The target was a NUDIX domain-containing protein from a Solirubrobacterales bacterium.

Target sequence: MQSSVAFRRLAYRSAYALLRVYWFALRPPLSGVKCLLTDGDRVLLVRHTYGPRDWEIPGGGFKHDEDPASAARRETHEELGVWIEDWLDLGELPATMNHRAGALHCFQASVREPPIRIDPGELAVAKWFPRHELPPDVGRYVEPILDRAAIPTRSSRAACS

Starting antibody Fv, with heavy (H:) and light (L:) chains each numbered sequentially: VH: QVHLQQSGAELLRPGTSVKMSCKASGYTFTNYFMGWTKQRPGHGLEWIGDIHPQIGVANYNEKFKGKATLTADKSSSTAYMQFSSLTSEDSAIYYCARKDFTSGFGIPYDYWGQGTSVTVSS VL: DIILTQDELSNPVTSGESVSISCRSSKSLHYVEGYYSLNWFLQRPGQSPQLLIYLASTRYSGVSDRFSGSGSGTDFTLEISRVKAEDVGVYYCQQIRNGLATFGGGTKLEIK

The predicted pose of the binder on its target:
Amino acid sequence: MQSSVAFRRLAYRSAYALLRVYWFALRPPLSGVKCLLTDGDRVLLVRHTYGPRDWEIPGGGFKHDEDPASAARRETHEELGVWIEDWLDLGELPATMNHRAGALHCFQASVREPPIRIDPGELAVAKWFPRHELPPDVGRYVEPILDRAAIPTRSSRAACS
Amino acid sequence: QVHLQQSGAELLRPGTSVKMSCKASGYTFTNYFMGWTKQRPGHGLEWIGDIHPQIGVANYNEKFKGKATLTADKSSSTAYMQFSSLTSEDSAIYYCARKDFTSGFGIPYDYWGQGTSVTVSS
Amino acid sequence: DIILTQDELSNPVTSGESVSISCRSSKSLHYVEGYYSLNWFLQRPGQSPQLLIYLASTRYSGVSDRFSGSGSGTDFTLEISRVKAEDVGVYYCQQIRNGLATFGGGTKLEIK
């Protein structure tokens, strides 16, 4: 188990290094999804095992002929172990990453105490933060995505147990 | 073509409440936050809050929490603001304005309503 | 919370001159990719506010190129060239961070 995780982490890091060279040389358009999970006033942020490892909104790329909402369902299931059928479309956000220009398809789902099970080969950690108390090293698209979202300003504790 | 039509002037007694409206036309109502701003005579602009029209969740200036309640009716493309426990300090013009949250980095408050004058008589 | 401070103009401006209006923020307004979450509005006498500049330097569609915005971090400026009678009013800066907006106190422009 642990050696399989270590091997997958090494494979991801090696692939990312090669992909950086590809992106620099060819500059293909970036296309991907961002999947904002909210639980009351809290947002889920993750750190990947590869890349810059800032706190990021979960997401990933598309598979062949995959529509953005399907990618959001699949990525959330693969990375976080939860299947969420209904996503609020937050629209497209212009993005530049690793010498690439493109768009991020942004989605939001409001959940309650979801049974998060991260894929340890891809994610180092997943953590809930209050919307108003984010960590200092968030990725550069976190705030623009949150600006599109419907997030309560304060958690209610009345009926919650 | 984009138009925000606000409800008419209100003359109210202290301790009562008021609910004013902002009817949107010429755009997709659910693609824009609806914001509300207070302006007392001889004073500047003071942001009250905004509402996500699809979900009905609002952001509030801390000063107005418990005082203002923002709601939206998607079927009529109308946003509402209710003020409770009125005092003379609530005498002001109240503006609605839309904020784009779906394209690019957004365009803040590009269209404004004409304002609703509220007068609270002592 | 973020506080925006705007200075008063000391004297009415002569038509055809240029004027600079300042806005200072208590915290950095850096947003994303070199953009700053600082907007400028004009409220003419008896009218609703109107958007002039957003993201510190992006001119809103239909706004005259006589208006330009600049600045970074905590210090921002609205420049108005060849001031006209129609420019009379109060200029407000605004920031939007974490879904919460704040207006500056306003700067009144008068023409002699």
């Amino acid at each position: 188990m642990q050696s399989s995780v270590a091997f997958r982490r090494l494979a991801y890091r090696s692939a990312y290094a090669l992909l950086r060279v590809y992106w620099f040389a060819l500059r293909p358009p970036l296309s991907g999804v961002k999947c904002l999970l909210t639980d009351g006033d809290r947002v889920l942020l993750v750190r990947h095992t590869y890349g810059p490892r800032d706190w990021e909104i979960p997401g990933g790329g598309f598979k062949h002929d995959e529509d953005p909402a399907s990618a959001a369902r699949r990525e959330t299931h693969e990375e976080l172990g939860v299947w969420i059928e209904d996503w609020l479309d937050l629209g497209e956000l212009p993005a530049t990453m690793n010498h690439r220009a493109g768009a991020l398809h942004c989605f939001q789902a409001s959940v309650r105490e979801p049974p998060i099970r991260i894929d340890p080969g891809e994610l180092a950690v997943a953590k809930w933060f209050p919307r108003h108390e984010l960590p200092p090293d968030v990725g550069r698209y976190v705030e623009p995505i949150l600006d599109r979202a419907a997030i309560p300003t304060r958690s209610s504790r009345a009926a919650c147990s | 073509q984009v138009h925000l039509q606000q409800s008419g002037a209100e003359l109210l007694r202290p301790g009562t409440s008021v609910k004013m409206s902002c009817k949107a036309s010429g755009y997709t109502f659910t693609n824009y936050f609806m914001g509300w701003t207070k302006q007392r005579p001889g004073h500047g602009l003071e942001w009250i809050g905004d509402i996500h029209p699809q979900i009905g969740v609002a952001n509030y200036n801390e000063k107005f929490k418990g005082k203002a309640t923002l709601t939206a009716d998607k079927s009529s493309s109308t946003a509402y603001m209710q003020f409770s426990s009125l005092t003379s300090e609530d005498s002001a013009i109240y503006y609605c304005a839309r904020k784009d949250f779906t394209s690019g980095f957004g365009i803040p408050y590009d269209y404004w309503g004409q304002g609703t004058s509220v007068t609270v008589s002592s | 919370d973020i506080i925006l401070t705007q200075d008063e103009l000391s004297n009415p401006v002569t038509s055809g001159e240029s004027v600079s209006i300042s806005c200072r923020s208590s915290k950095s307004l850096h947003y994303v990719e070199g953009y700053y979450s600082l907007n400028w509005f004009l409220q003419r006498p008896g009218q609703s506010p109107q958007l002039l500049i957003y993201l510190a330097s992006t001119r809103y569609s239909g706004v005259s190129d006589r208006f330009s915005g600049s600045g970074s971090g905590t210090d921002f400026t609205l420049e108005i060239s060849r001031v006209k009678a129609e420019d009379v009013g109060v200029y407000y800066c605004q920031q939007i961070r974490n879904g919460l907006a704040t207006f500056g106190g306003g700067t009144k422009l008068e023409i002699k």

All structures and outcomes here came from computation rather than measurement, so they are plausible predictions that remain untested.

## Variant 1

H:G104Y was expected to reduce affinity sharply. In the starting design, the first template, H:Gly104 in CDR-H3 hydrogen-bonded through its backbone to target Arg148. With tyrosine, the antibody could not be placed reliably. That close approach may have depended on glycine's small size or flexibility.

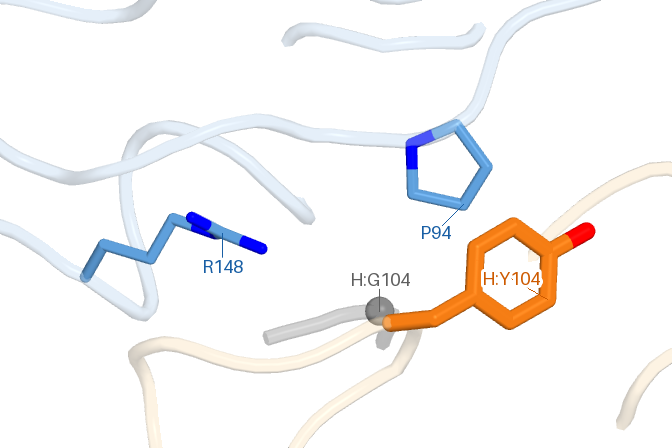
H:G104Y is overlaid on the template's pose near target Pro94 and Arg148, with the old side chain gray, the new one orange and target residues blue. Here and below, any dashes link polar atoms that lie close in one sampled model; a bond that most other predictions lack is treated as absent in the text.

## Variant 2

A large loss of affinity was expected from H:F105S, also in CDR-H3. The phenylalanine had rested against Leu93 and Pro94 on a target strand, whereas serine gave no dependable binding mode. A small polar side chain probably could not cover this hydrophobic patch.

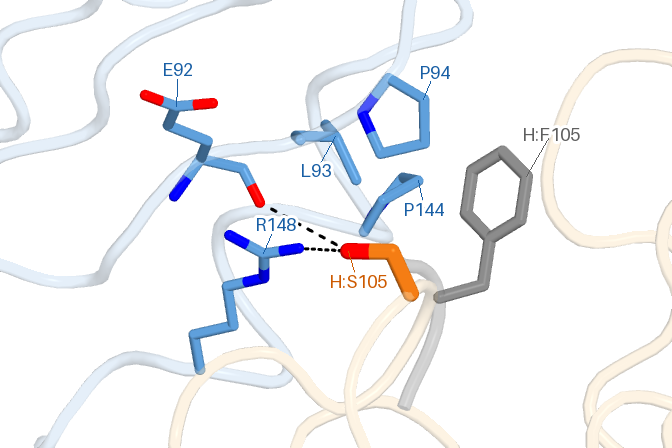
H:F105S is shown with target Leu93, Pro94 and Arg148.

## Variant 3

H:N59Y/L:G99D was expected to reduce affinity greatly. H:Asn59 in CDR-H2 had grazed target Ile151 and Thr153, and L:Gly99 in CDR-L3 had grazed Arg131 and Asp147. The variant's placement was uncertain. Crowding by tyrosine or repulsion between the new aspartate and target Asp147 could have been responsible.

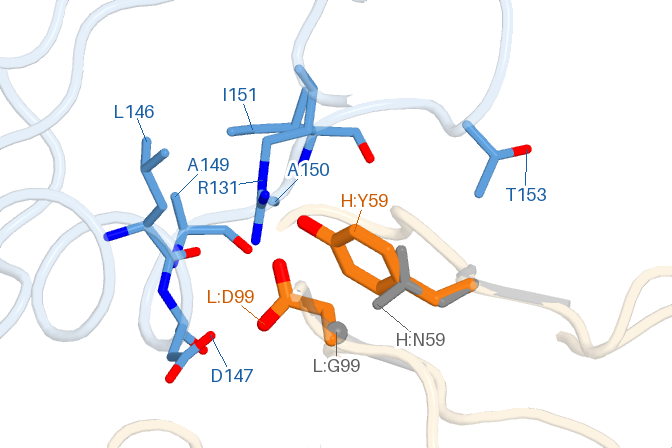
H:N59Y/L:G99D is overlaid on the template's pose near target Arg131, Asp147, Ile151 and Thr153.

## Variant 4

For H:S103T/L:E33R/L:N98S, a steep fall in affinity was expected. H:Ser103 had only brushed target Arg148, but L:Glu33 in CDR-L1 had hydrogen-bonded to Tyr141, and the L:Asn98 backbone to Glu143. No convincing complex emerged. Reversing a charge near target Arg140 was a plausible cause, although no substitution was isolated.

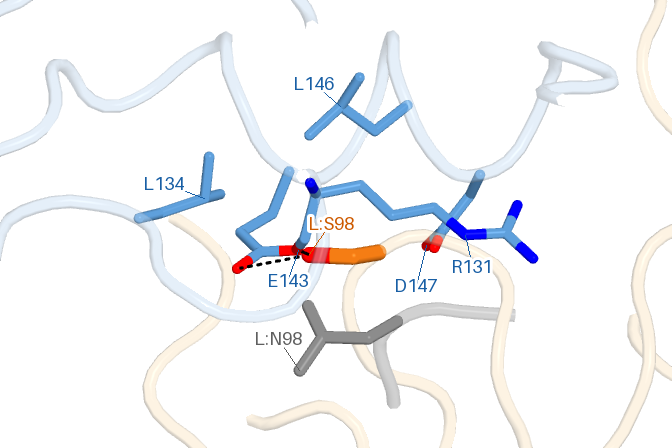
L:N98S is shown with target Arg131, Glu143 and Asp147.

## Variant 5

H:I55Y was expected to enhance affinity, and this variant became the template. Both side chains at this CDR-H2 position lay against target Leu88 and Ala150. The ring may have covered that nonpolar surface more fully, but the unchanged partners left the gain unexplained.

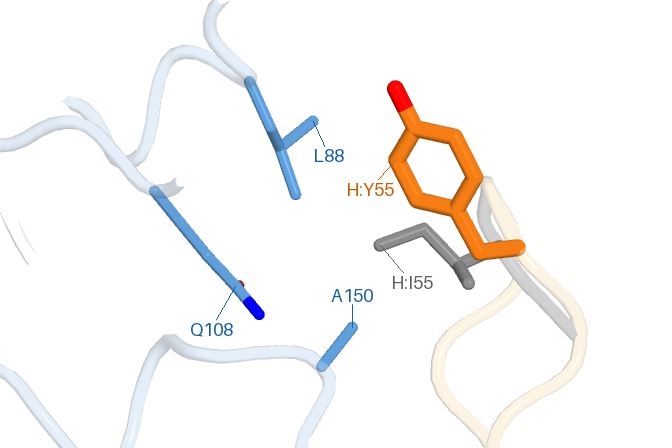
H:I55Y is shown with target Leu88, Gln108 and Ala150.

## Variant 6

With H:F101P/L:G99N, affinity was expected to rise, and both substitutions were carried forward. In CDR-H3, proline kept phenylalanine's contact with target Arg148 and added a backbone hydrogen bond to it. L:Asn99 reached the backbone of target Asp147 with a hydrogen bond that glycine had lacked.

A stiffer loop and the new amide could each have helped, evidently outweighing lost contacts with target Glu143 and Leu88.

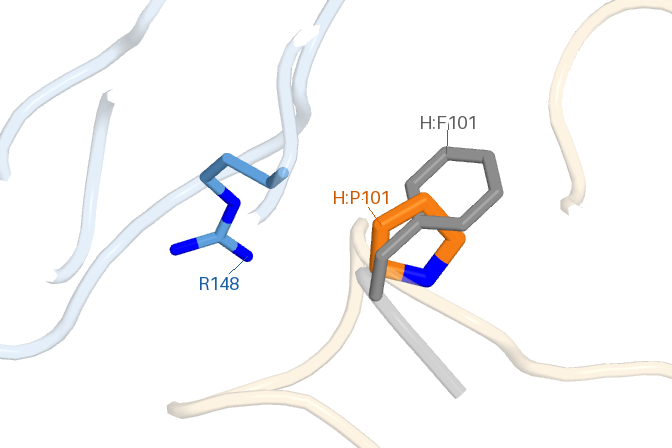
H:F101P is shown with target Arg148.

## Variant 7

H:Y55I/H:N59G was expected to enhance affinity and became the next template. Tyrosine had by then lain against target Gln108, Ser110 and Ala150, of which isoleucine kept only Ala150. Glycine gave up the hydrogen bonds of H:Asn59 to target Thr153, but the H:Tyr60 backbone now bonded to that residue and H:Lys65 leaned against it.

Removing the asparagine side chain may have let the target loop settle closer, though the paired reversion prevented assigning credit.

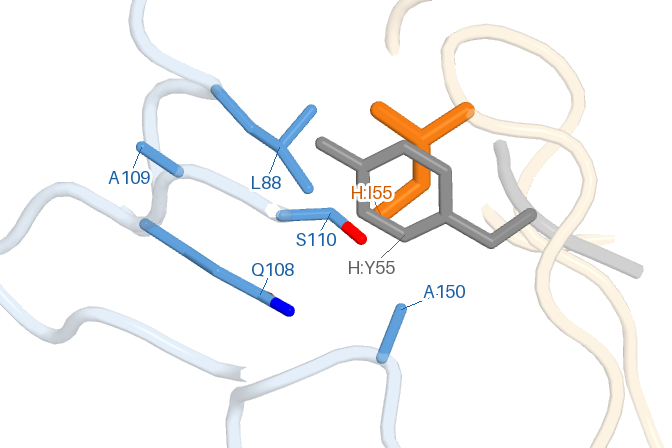
H:Y55I is shown with target Leu88, Gln108, Ser110 and Ala150.

## Variant 8

Much lower affinity was expected for H:F105W/L:N98G. Tryptophan stayed against target Pro94 but lost the backbone hydrogen bond to Arg148, while L:Gly98 preserved asparagine's backbone bond to Asp147. Elsewhere, L:Arg97 lost its salt bridge to target Asp147, and CDR-L1 lost contacts with Leu93 and Pro94, suggesting a wider loosening.

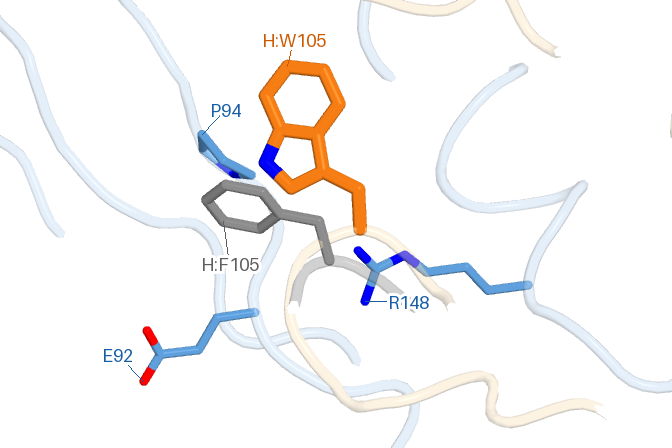
H:F105W is shown with target Glu92, Pro94 and Arg148.

## Variant 9

H:F105W alone was expected to leave affinity about the same, so the template kept phenylalanine. Tryptophan retained the contact with target Pro94 and the backbone bond to Arg148, and also reached Glu92 and Leu93. Either aromatic ring seemed sufficient, which pointed to L:N98G, or the pairing, as the previous variant's problem.

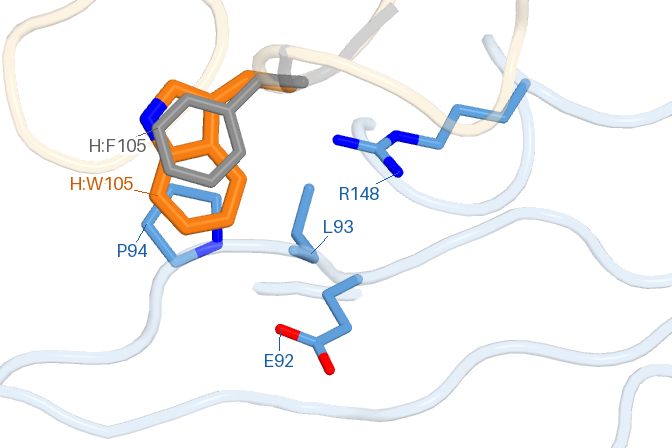
H:F105W is shown with target Glu92, Leu93, Pro94 and Arg148.

## Variant 10

H:H52F/H:G106S was expected to reduce affinity severely. H:His52 in CDR-H2 had sat against target Leu88, and H:Gly106 in CDR-H3 had skimmed Arg148. The variant had no well-defined position on the target. Losing histidine's polarity or glycine's flexibility might have disturbed these loops, but the contacts could not say which.

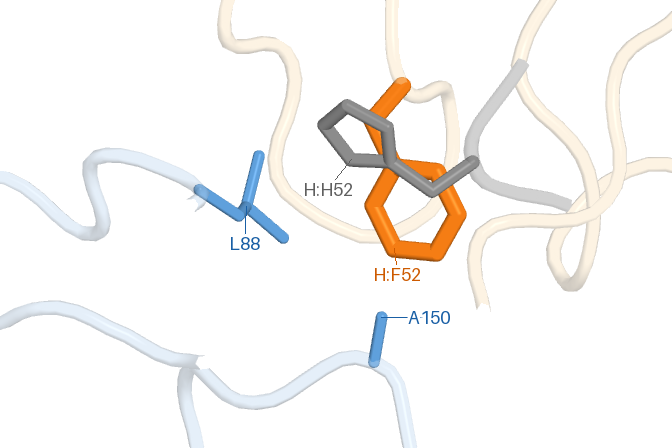
H:H52F is shown with target Leu88 and Ala150.

## Variant 11

A large drop in affinity was expected with H:F33V/H:F105W. H:Phe33 in CDR-H1 had covered target Ala149 and Ala150, whereas valine made no lasting contact. Tryptophan touched target Leu93 and Pro94 but lacked the backbone bond to Arg148, and several CDR-L1 contacts disappeared.

Since tryptophan alone had been neutral, the likelier cause was valine, which seemed too short to reach the alanines.

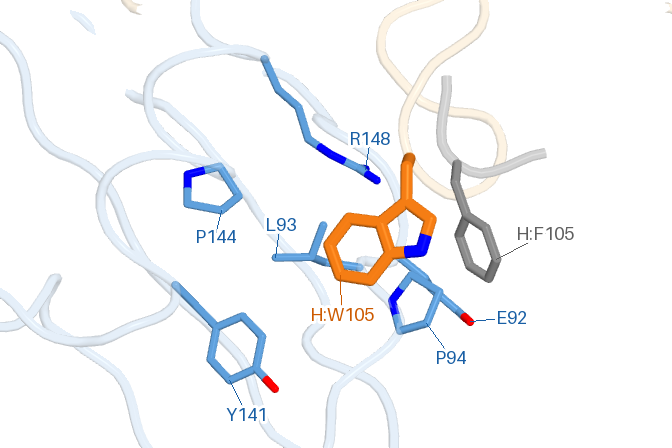
H:F105W is shown with target Leu93, Pro94 and Arg148.

## Variant 12

On its own, L:N98G was expected to reduce affinity substantially. The backbone hydrogen bond to target Asp147 gave way to glancing contacts with Arg131, His132 and Asp147. CDR-H3 gained bonds to target Arg148, but H:Lys65 lost its hold on Thr153 and Arg154. In this template, glycine may have left CDR-L3 too mobile.

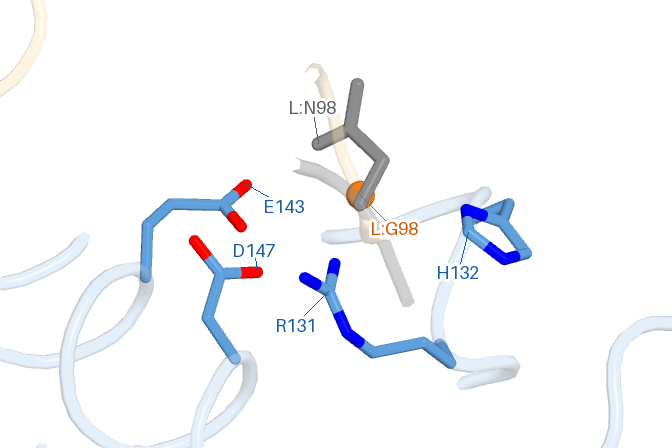
L:N98G is shown with target Arg131, His132 and Asp147.

## Variant 13

H:P101N/L:Y31L was expected to reduce affinity. Asparagine kept proline's backbone bond to target Arg148 and added further contact there. In CDR-L1, however, tyrosine had rested on target Leu93 and Pro144 and hydrogen-bonded to Arg148 and the Pro144 backbone, while leucine only brushed Pro144 and Asp147.

Losing the ring and its hydroxyl probably cost more than asparagine returned, although losing proline's rigidity could also have mattered.

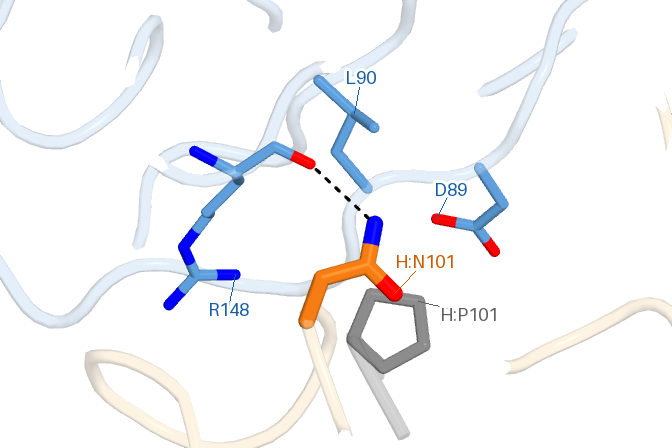
H:P101N is shown with target Asp89, Leu90 and Arg148.

## Variant 14

H:P108Y/L:I96L/L:N98G was expected to enhance affinity, and all three substitutions entered the template. Neither proline nor tyrosine at H:108 in CDR-H3 touched the target consistently, and L:Leu96 in CDR-L3 came only marginally into contact with Asp147. L:Gly98 kept the backbone bond to target Asp147, while H:Ile107 newly settled against Asp147 and Arg148.

The benefit was probably indirect, through reshaped CDR3 loops. A glycine that had been harmful alone was accommodated with these partners.

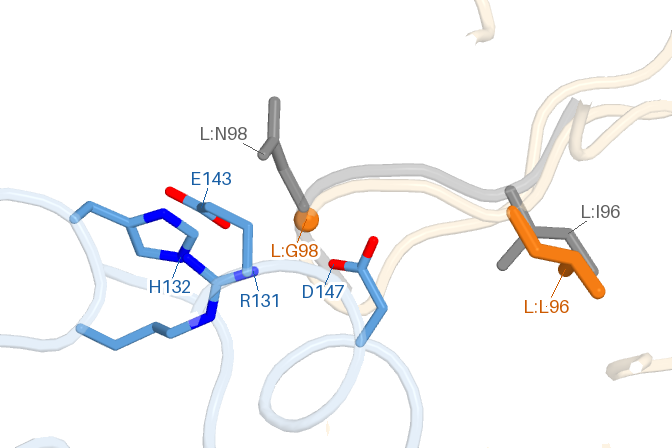
L:N98G/L:I96L is shown with target Arg131, His132 and Asp147.

## Variant 15

Affinity was expected to fall with H:A58R/H:T102R/L:N99S. H:Arg58 replaced a faint contact with target Pro152 with a backbone-to-backbone bond to Thr153. H:Arg102 formed a salt bridge to target Asp89 but lost threonine's contact with Gly91.

L:Asn99 had touched target Ile151 and hydrogen-bonded to Arg131 and the backbones of Leu146 and Ala149, whereas serine kept only the Leu146 bond. Losing that network may have outweighed the arginines' gains.

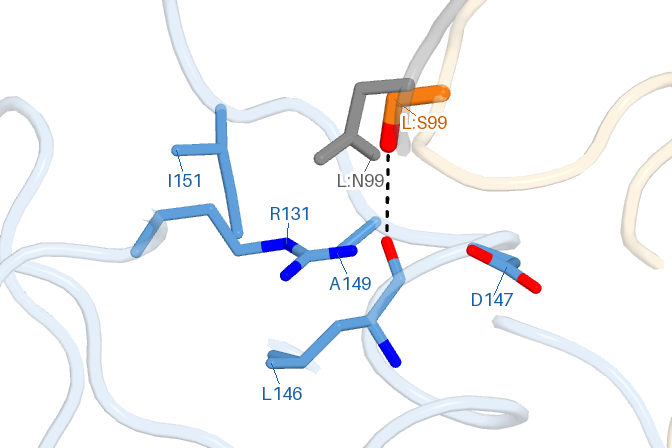
L:N99S is shown with target Arg131, Leu146, Ala149 and Ile151.

## Variant 16

Little change in affinity was expected from H:Q54M/H:I55L, and the template was retained. Both CDR-H2 positions touched target Leu88 before and after, with leucine also reaching Gln108 and Ser110. This edge of the interface appeared to tolerate different medium-sized side chains.

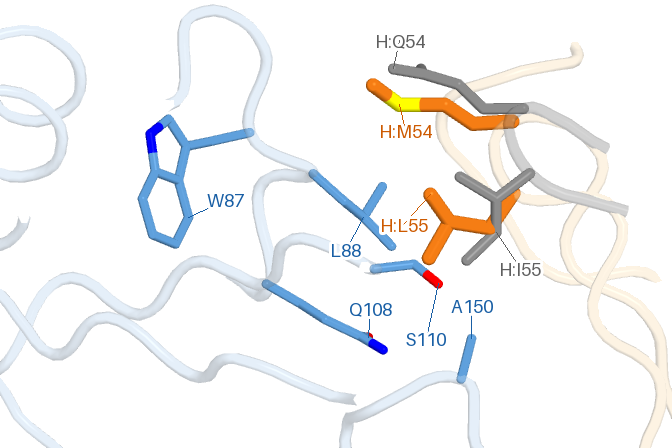
H:Q54M/H:I55L is shown with target Leu88, Gln108 and Ser110.

## The final design

Variant 14 was the best overall. It carried H:N59G/H:F101P/H:P108Y/L:I96L/L:N98G/L:G99N, had a confidently modelled interface and was expected to enhance affinity greatly over the starting design.

Final sequence: VH: QVHLQQSGAELLRPGTSVKMSCKASGYTFTNYFMGWTKQRPGHGLEWIGDIHPQIGVAGYNEKFKGKATLTADKSSSTAYMQFSSLTSEDSAIYYCARKDPTSGFGIYYDYWGQGTSVTVSS VL: DIILTQDELSNPVTSGESVSISCRSSKSLHYVEGYYSLNWFLQRPGQSPQLLIYLASTRYSGVSDRFSGSGSGTDFTLEISRVKAEDVGVYYCQQLRGNLATFGGGTKLEIK

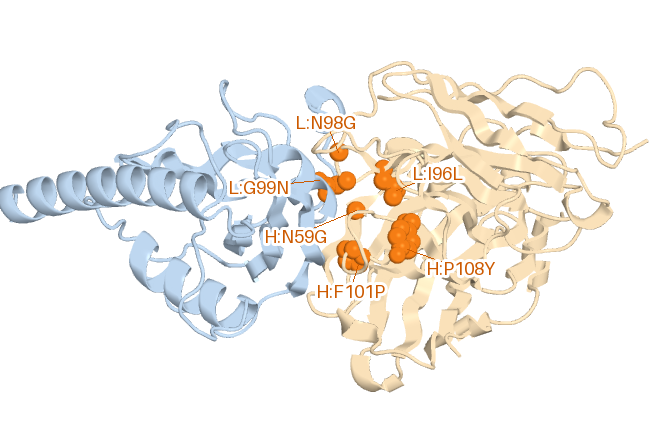
The final complex is shown with the target pale blue, the binder pale orange and side chains differing from the start as orange spheres.

## What the target wanted

The predictions favored aromatic cover for the target's nonpolar patches: phenylalanine or tryptophan at H:105 over Leu93 and Pro94, H:Phe33 over Ala149 and Ala150, and L:Tyr31 against Leu93 and Pro144. H:His52 and a hydrophobic side chain at H:55 met target Leu88.

They also favored hydrogen bonds around the end of the target's helix. The backbones of H:Pro101 and H:Phe105 engaged Arg148, and that of L:Gly98 engaged Asp147. The amide of L:Asn99 linked target Arg131, Leu146 and Ala149. Nearby, acidic L:Glu33 paired with target Arg140 and bonded to Thr96 and Tyr141, while glycine at H:59 accompanied the H:Tyr60 backbone bond to Thr153.

The clearest substitutions to avoid were tyrosine at H:104, serine at H:105 and glycine at L:98 without its accompanying changes. Evidence from combinations also argued, less firmly, against shrinking H:Phe33, L:Tyr31 or L:Asn99, reversing the charge of L:Glu33, and introducing H:N59Y/L:G99D or H:H52F/H:G106S.